Substitutions in a nanobody against a NIPSNAP family protein

The target was a NIPSNAP family protein from Rhodobacterales: MLTCIIQYQIAHHKRAQFQTYARMWGEAIPRNGAELRGYFAPHEGSATLGYGIYDIPSLAEYEAYRARLAQDPLARAAFDLARDEQLLIREDRTFLHRIDRA

The starting nanobody, numbered sequentially along its chain, was: QVQLQESGGGLVQAGDSLRLSCTTSGSLFLFNAVGWFRQAPGEEREFGASINFFGSTDYADSVKGRFTISRDNAKNTVYLQMNSLKAEDTAVYYCAAHLRFSGELSEDADYWGQGTQVTVSS

The two are predicted to dock like this:
Amino acid sequence: MLTCIIQYQIAHHKRAQFQTYARMWGEAIPRNGAELRGYFAPHEGSATLGYGIYDIPSLAEYEAYRARLAQDPLARAAFDLARDEQLLIREDRTFLHRIDRA
Amino acid sequence: QVQLQESGGGLVQAGDSLRLSCTTSGSLFLFNAVGWFRQAPGEEREFGASINFFGSTDYADSVKGRFTISRDNAKNTVYLQMNSLKAEDTAVYYCAAHLRFSGELSEDADYWGQGTQVTVSS
């Protein structure tokens, strides 16, 4: 089981658009087979730092998940929103192993 | 590690056509954008064309109508069809790709190829 953490730097004055973007992914991610842990927007500290976090069994399943996203009009709409609004300055994706609790 | 390998460069005459290929070591579904930049001697590297995850294309004004970007997901390959080549198209052409889920292909792309030379003689 891998956890994908997407760290966003949200463009200034685009928080409302990021909420819309995050809600779209909140639907698109689970319906395409990843287990959404959540989307997170700035509250205290950085005004521009956001996160999207989901679990997926392996990088092979991530590849299959991406192939399914390519056919999802909601994923396309989310992608288009970010492009058209210049919503994101930066987006970093990292895959992590969970360290199990004893 | 992700690798991008360009091929198809060469010497041609003005008015000729040439097709470049960029083959990725992994699935094209892993990238949010793949495309081409070019750099003439003594010039800054400039955007040429890109194709995004959903198949939408973008072109620099200098190549619109003459260049066509396409992809073959089964072969993990992106193509640049260059028609009506001009002397000013002479450059090293670089394949570039990034993993950002959104955003346009830019100079800070995550992966770059080694480049392939295109020379257009007058």

Every structure and binding outcome described here was predicted by computation, and none was measured.

The first candidate put leucine in place of Phe29, in the binder's CDR1 loop. The phenylalanine had rested against the target's helical residues Arg66, Ala67 and Ala70, with a backbone hydrogen bond to Arg66. Predicted affinity rose, and this candidate became the parent, the design on which further substitutions were made. Leucine kept the hydrogen bond and the Ala67 contact, which suggested that the ring was dispensable. Contacts also shifted in the other loops, so the gain may not have been local.

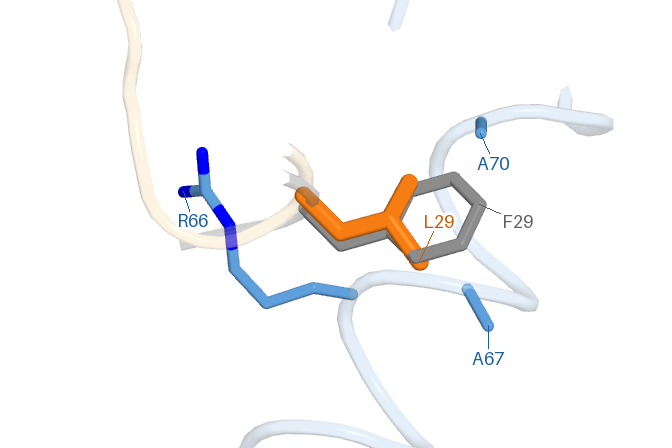
Leucine in place of Phe29, with the old side chain gray, the new one orange, and target residues Arg66, Ala67 and Ala70 blue. Only one of the repeated predictions is pictured each time, with dashes for its possible hydrogen bonds; the text goes by what most predictions agree on, which may be fewer bonds.

Next came glutamate in place of Leu30, threonine in place of Phe53 in CDR2, and histidine in place of Arg100 in CDR3. On the target, the leucine had touched Tyr62 and Glu63, the phenylalanine Arg66, Leu69, Ala70 and Phe79, and the arginine Asp92 and Arg93. The candidate was predicted to bind far worse. The glutamate sat near the like charge of Glu63, threonine hardly reached the target, and histidine retained only Arg93. Repulsion and lost packing were both plausible causes.

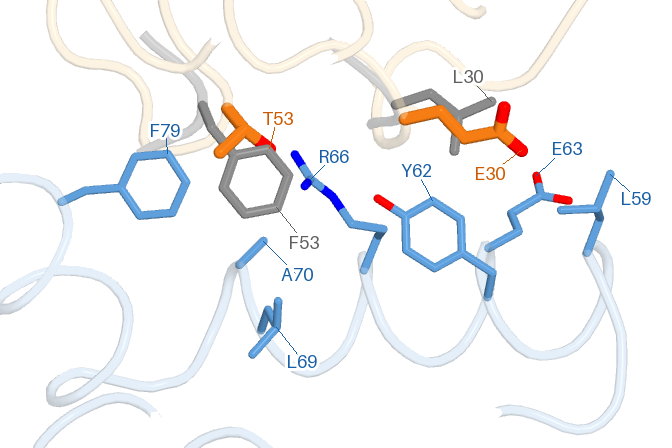
Threonine in place of Phe53 and glutamate in place of Leu30, with target residues including Glu63, Arg66 and Ala70.

Arginine in place of Ser27 was then paired with alanine in place of Ser102. The first serine had hydrogen-bonded to the target's Glu63, while the second had bonded to Glu91 and touched Phe79. Predicted affinity fell, and the parent stayed. Arginine formed a salt bridge with Glu63, but alanine only grazed the target's Leu88. The new charge pair may not have made up for the lost bonds to Glu91.

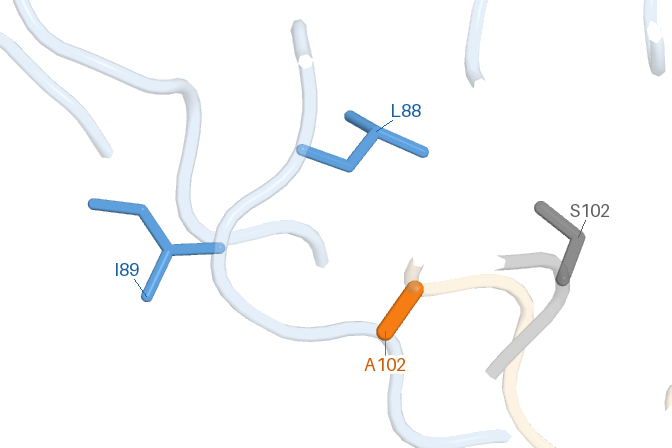
Alanine in place of Ser102, with the old binder laid onto the new pose beside target Leu88 and Ile89.

Another candidate carried threonine in place of Leu29 and leucine in place of Phe54. Leu29 had met the target's Arg66 and Ala67, and Phe54 had covered its Leu69, Ala70, Ala75, Arg76 and Phe79. The pair was expected to hurt greatly. The binder could not be placed reliably, leaving no contacts to interpret, though shrinking two hydrophobic side chains may have cost too much packing.

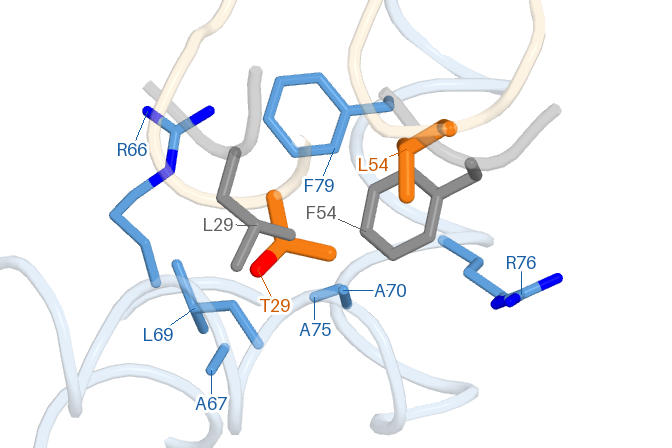
Leucine in place of Phe54 and threonine in place of Leu29, with target residues including Ala67, Arg76 and Phe79.

Histidine in place of Leu30 was tried alone, at the position lying against the target's Tyr62 and Glu63. It was predicted to bind worse than the parent. Histidine gained a hydrogen bond to Glu63 but left Tyr62, and the binder's Ser56 lost a bond to the target's Arg83. This spot seemed to value hydrophobic contact above an added polar bond.

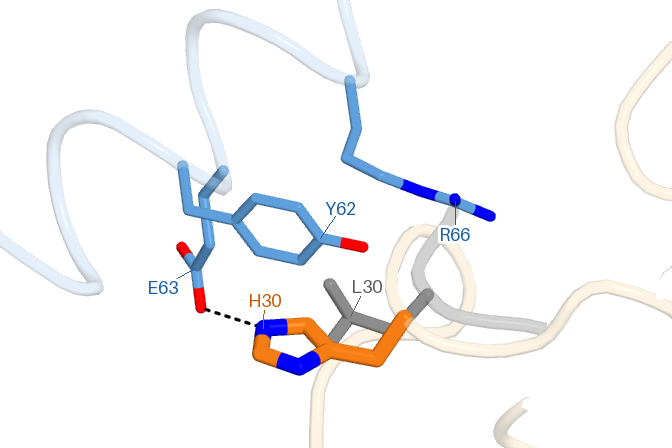
Histidine in place of Leu30, beside target Tyr62, Glu63 and Arg66.

The next candidate combined isoleucine in place of Phe31, leucine in place of Phe53 and serine in place of Arg100. Phe31 had only brushed the target's Arg66, Phe53 had lain against its Arg66, Leu69, Ala70 and Phe79, and Arg100 against its Asp92 and Arg93. Together these were expected to help, and all three passed into the new parent. Leu53 touched only the target's Ala70, and Ile31 stayed marginal. The serine kept both strand contacts and hydrogen-bonded to the target's Glu91 backbone, while the binder's Leu30 gained a backbone bond to Arg93. A small residue at position 100 may have let the loops settle against the strand, but its share of the gain was not isolated.

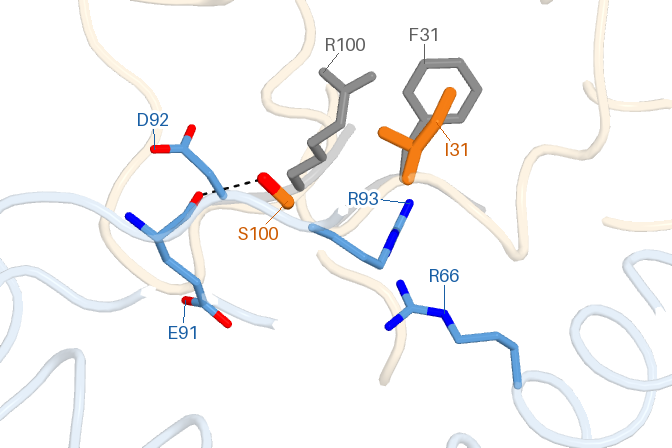
Serine in place of Arg100 and isoleucine in place of Phe31, with target Arg66, Glu91, Asp92 and Arg93.

That parent received glutamate in place of Ser27, lysine in place of Ser56 and tyrosine in place of Phe101. The serines had hydrogen-bonded to the target's Glu63 and Arg76, respectively, and the phenylalanine had touched Leu88 and Arg90. Predicted affinity fell sharply, and no trustworthy arrangement of the complex emerged. Each serine had been replaced by a residue with the same charge as its partner, so repulsion was a reasonable guess.

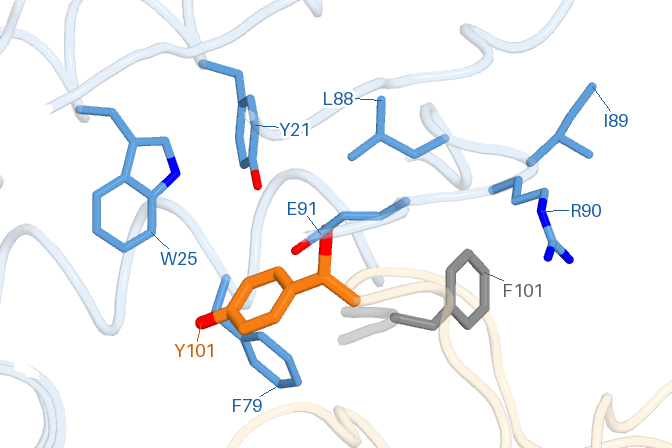
Tyrosine in place of Phe101, with target residues including Leu88, Ile89 and Arg90.

Tyrosine in place of Phe101 appeared again, now with threonine in place of Ser100. The phenylalanine had contacted the target's Leu88 and Arg90, and the serine Glu91 through Arg93. This candidate was predicted to bind worse. Threonine reproduced the serine's contacts, whereas tyrosine bonded to the Leu88 backbone and lost Arg90. The added hydroxyl may have drawn the ring out of position, although threonine's extra methyl could also have mattered.

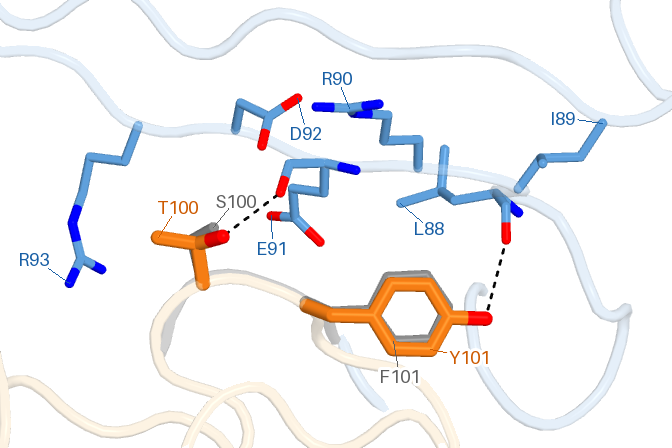
Tyrosine in place of Phe101 and threonine in place of Ser100, along target Leu88 through Arg93.

In CDR1, one candidate had leucine in place of Ser27, leucine in place of Ile31 and proline in place of Asn32. The serine had bonded to the target's Glu63, the isoleucine had skimmed Arg66, and the asparagine had bonded to Arg66 and touched Phe79. These substitutions were expected to hurt badly. The binder's position became uncertain, perhaps because two hydrogen-bonding side chains were gone and proline constrained the loop.

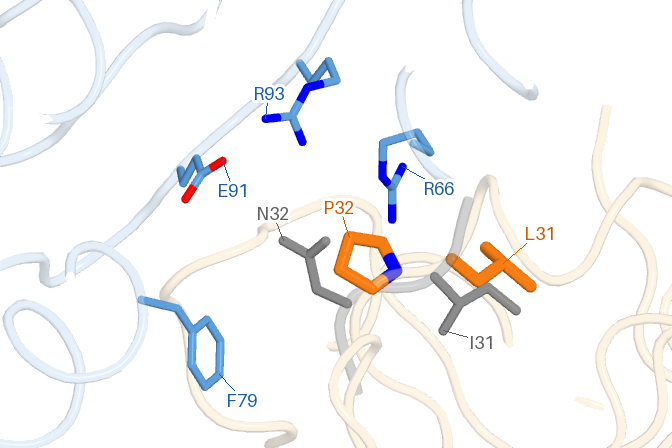
Proline in place of Asn32 and leucine in place of Ile31, with target Arg66, Phe79, Glu91 and Arg93.

Then came phenylalanine in place of Leu53, histidine in place of Phe54 and asparagine in place of Ser102. Leu53 had touched the target's Ala70, Phe54 its Ala70, Ala75, Arg76 and Phe79, and Ser102 its Phe79 and Glu91. There was a large fall in predicted affinity. The restored Phe53 regained its old contacts, but histidine lost both alanines and asparagine lost the bonds to Glu91. Those losses probably outweighed the recovered packing.

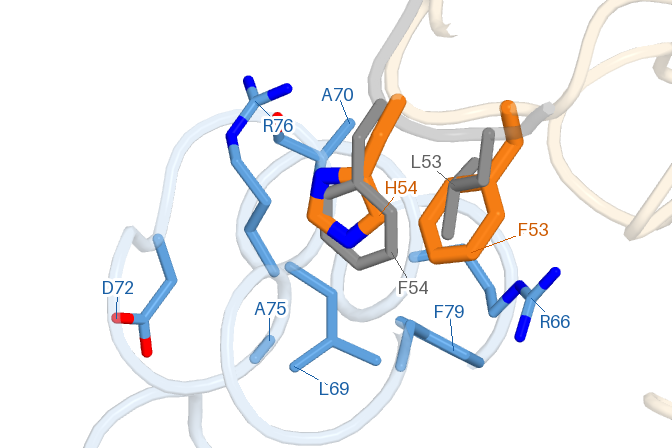
Histidine in place of Phe54 and phenylalanine in place of Leu53, with target residues including Ala70, Ala75, Arg76 and Phe79.

A single substitution put tryptophan in place of Ser102, which had touched the target's Phe79 and bonded to Glu91 through both backbone and side chain. The candidate was predicted to bind much worse. Tryptophan lay against the target's Trp25, Phe79 and Glu91, but the serine's bonds vanished, as did those from the binder's Leu30 and Ser100 to the same strand. Its bulk seemed to disrupt a whole hydrogen-bond network.

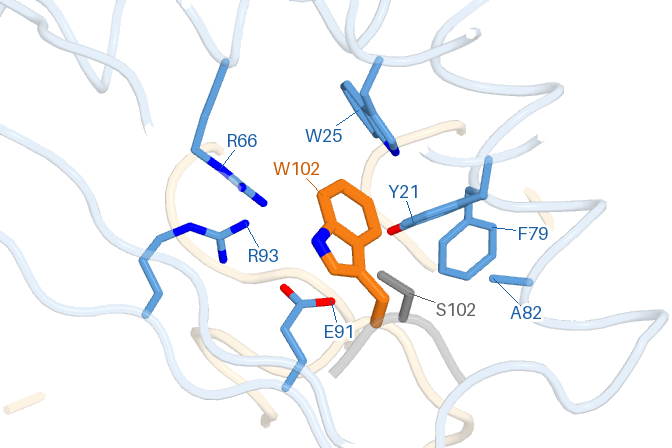
Tryptophan in place of Ser102, with target residues including Trp25, Phe79 and Glu91.

The following candidate had phenylalanine in place of both Leu30 and Ile31. The leucine had touched the target's Tyr62 and Glu63, with a backbone bond to Arg93, and the isoleucine had scarcely met Arg66. Predicted affinity rose, making this the parent. Phe30 kept the leucine's contacts and reached the target's Leu59, both new residues made backbone bonds to Arg66, and the binder's Leu99 gained one to Arg93. The larger hydrophobic side chain at position 30 probably covered the helix better, though restoring Phe31 may have contributed too.

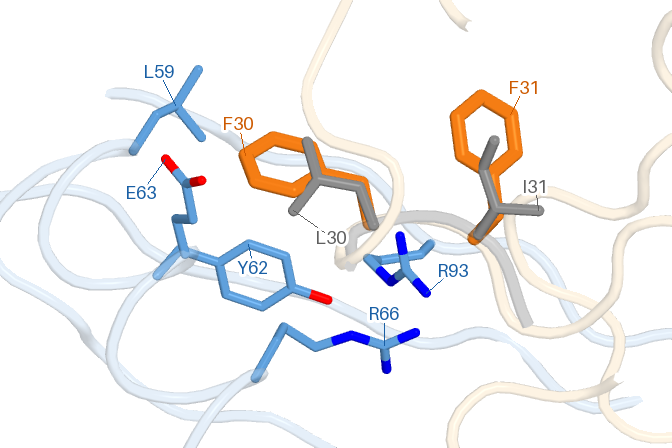
Phenylalanine in place of Leu30 and Ile31, with target Leu59, Tyr62, Glu63, Arg66 and Arg93.

Arginine in place of Leu53 changed a residue that had rested only on the target's Ala70. Predicted affinity fell steeply, and the complex could not be modelled with confidence. A long, charged side chain was probably ill suited to a largely nonpolar patch bordered by the target's own Arg66.

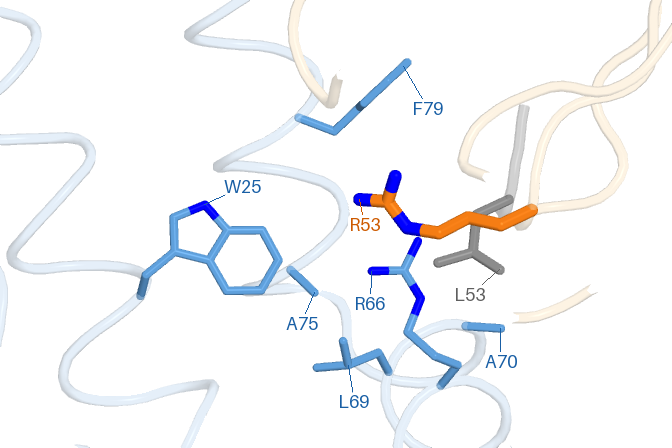
Arginine in place of Leu53, with target residues including Arg66, Leu69, Ala70 and Phe79.

Methionine in place of Leu99 altered a CDR3 residue with a backbone hydrogen bond to the target's Arg93. Predicted affinity was essentially unchanged, and the parent was kept. The bond survived, as might be expected of a main-chain contact, although the binder's Phe30 slipped away from the target's Leu59.

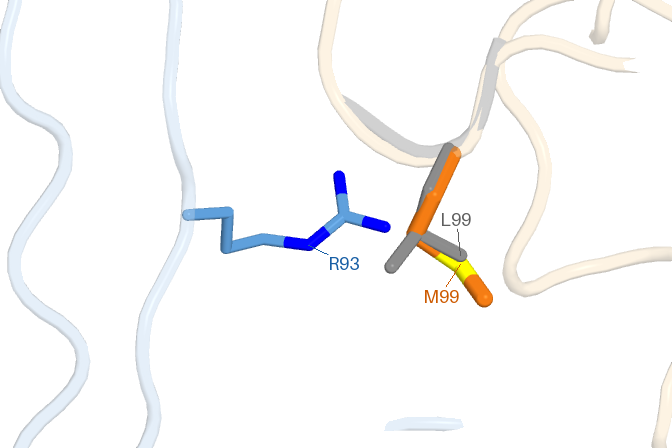
Methionine in place of Leu99, beside target Arg93.

A further candidate had glutamine in place of Phe54 and lysine in place of Phe101. The first ring had covered the target's Ala70, Ala75, Arg76 and Phe79, and the second its Leu88, Ile89 and Arg90. It was predicted to bind far worse than the parent. No dependable placement of the binder was found, but trading two hydrophobic rings for polar side chains probably removed much of the packing, and the lysine may have been repelled by Arg90.

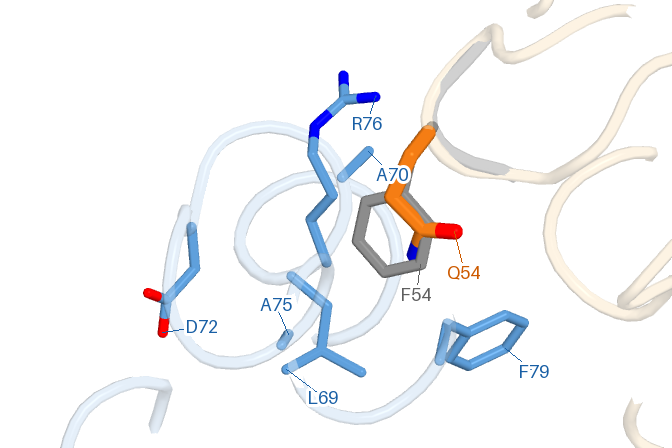
Glutamine in place of Phe54, with the candidate laid onto the parent's pose beside target residues including Ala70, Ala75, Arg76 and Phe79.

Glycine in place of Ser56 came with glutamine in place of Glu104. The serine had hydrogen-bonded to the target's Arg76, and the glutamate had leaned on Arg83. The pair was expected neither to help nor to hurt, and was not carried forward. Both contacts faded, while the binder's Asn52 picked up the target's Phe79, so they were probably minor or easily offset.

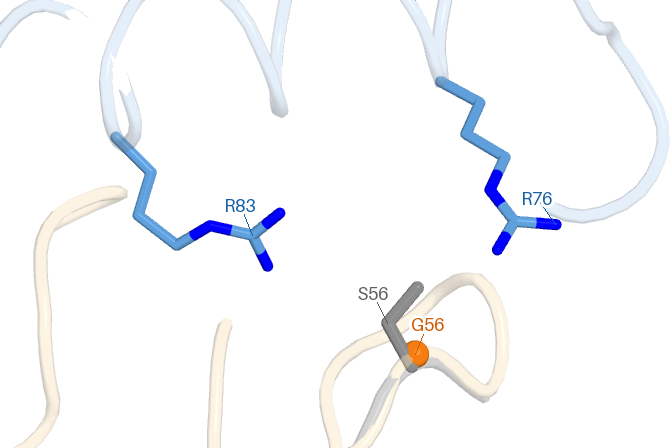
Glycine in place of Ser56, with target Arg76 and Arg83.

The best design overall was predicted to bind far better than the start, with a confidently modelled interface. It carried leucine in place of Phe29, phenylalanine in place of Leu30, leucine in place of Phe53 and serine in place of Arg100, position 31 having returned to phenylalanine. Its sequence was: QVQLQESGGGLVQAGDSLRLSCTTSGSLLFFNAVGWFRQAPGEEREFGASINLFGSTDYADSVKGRFTISRDNAKNTVYLQMNSLKAEDTAVYYCAAHLSFSGELSEDADYWGQGTQVTVSS

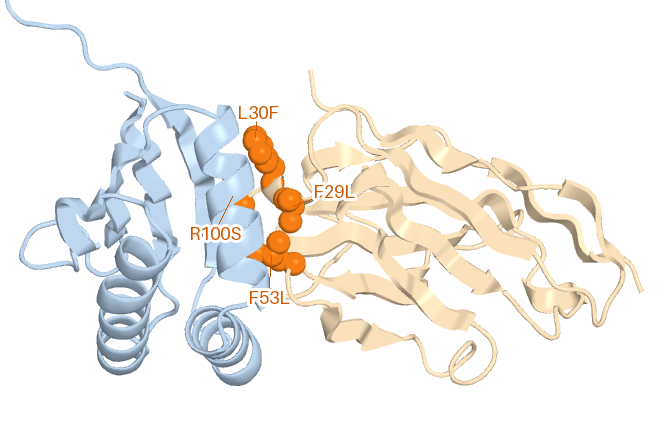
The whole final complex, with the target pale blue, the binder pale orange, and the side chains that differ from the start as orange spheres.

Against this target, the predictions favored hydrophobic binder side chains on the helices: leucine at 29 and 53, phenylalanine at 30 against the target's Leu59 and Tyr62, and phenylalanine at 54 against its Ala75 and Phe79. Along the target's strand, they favored small, hydrogen-bonding serines at 100 and 102, flanking a phenylalanine at 101. The binder's Ser27 and Asn32 supplied polar bonds to the target's Glu63 and Arg66, while positions 56, 99 and 104 tolerated the substitutions tried.

The predictions most clearly disfavored histidine at 30, arginine at 53 and a bulky tryptophan at 102. Less directly, since these came in combinations, they argued against facing the target's Glu63 or Arg76 with a like charge, placing proline at 32, or replacing the phenylalanines at 54 and 101.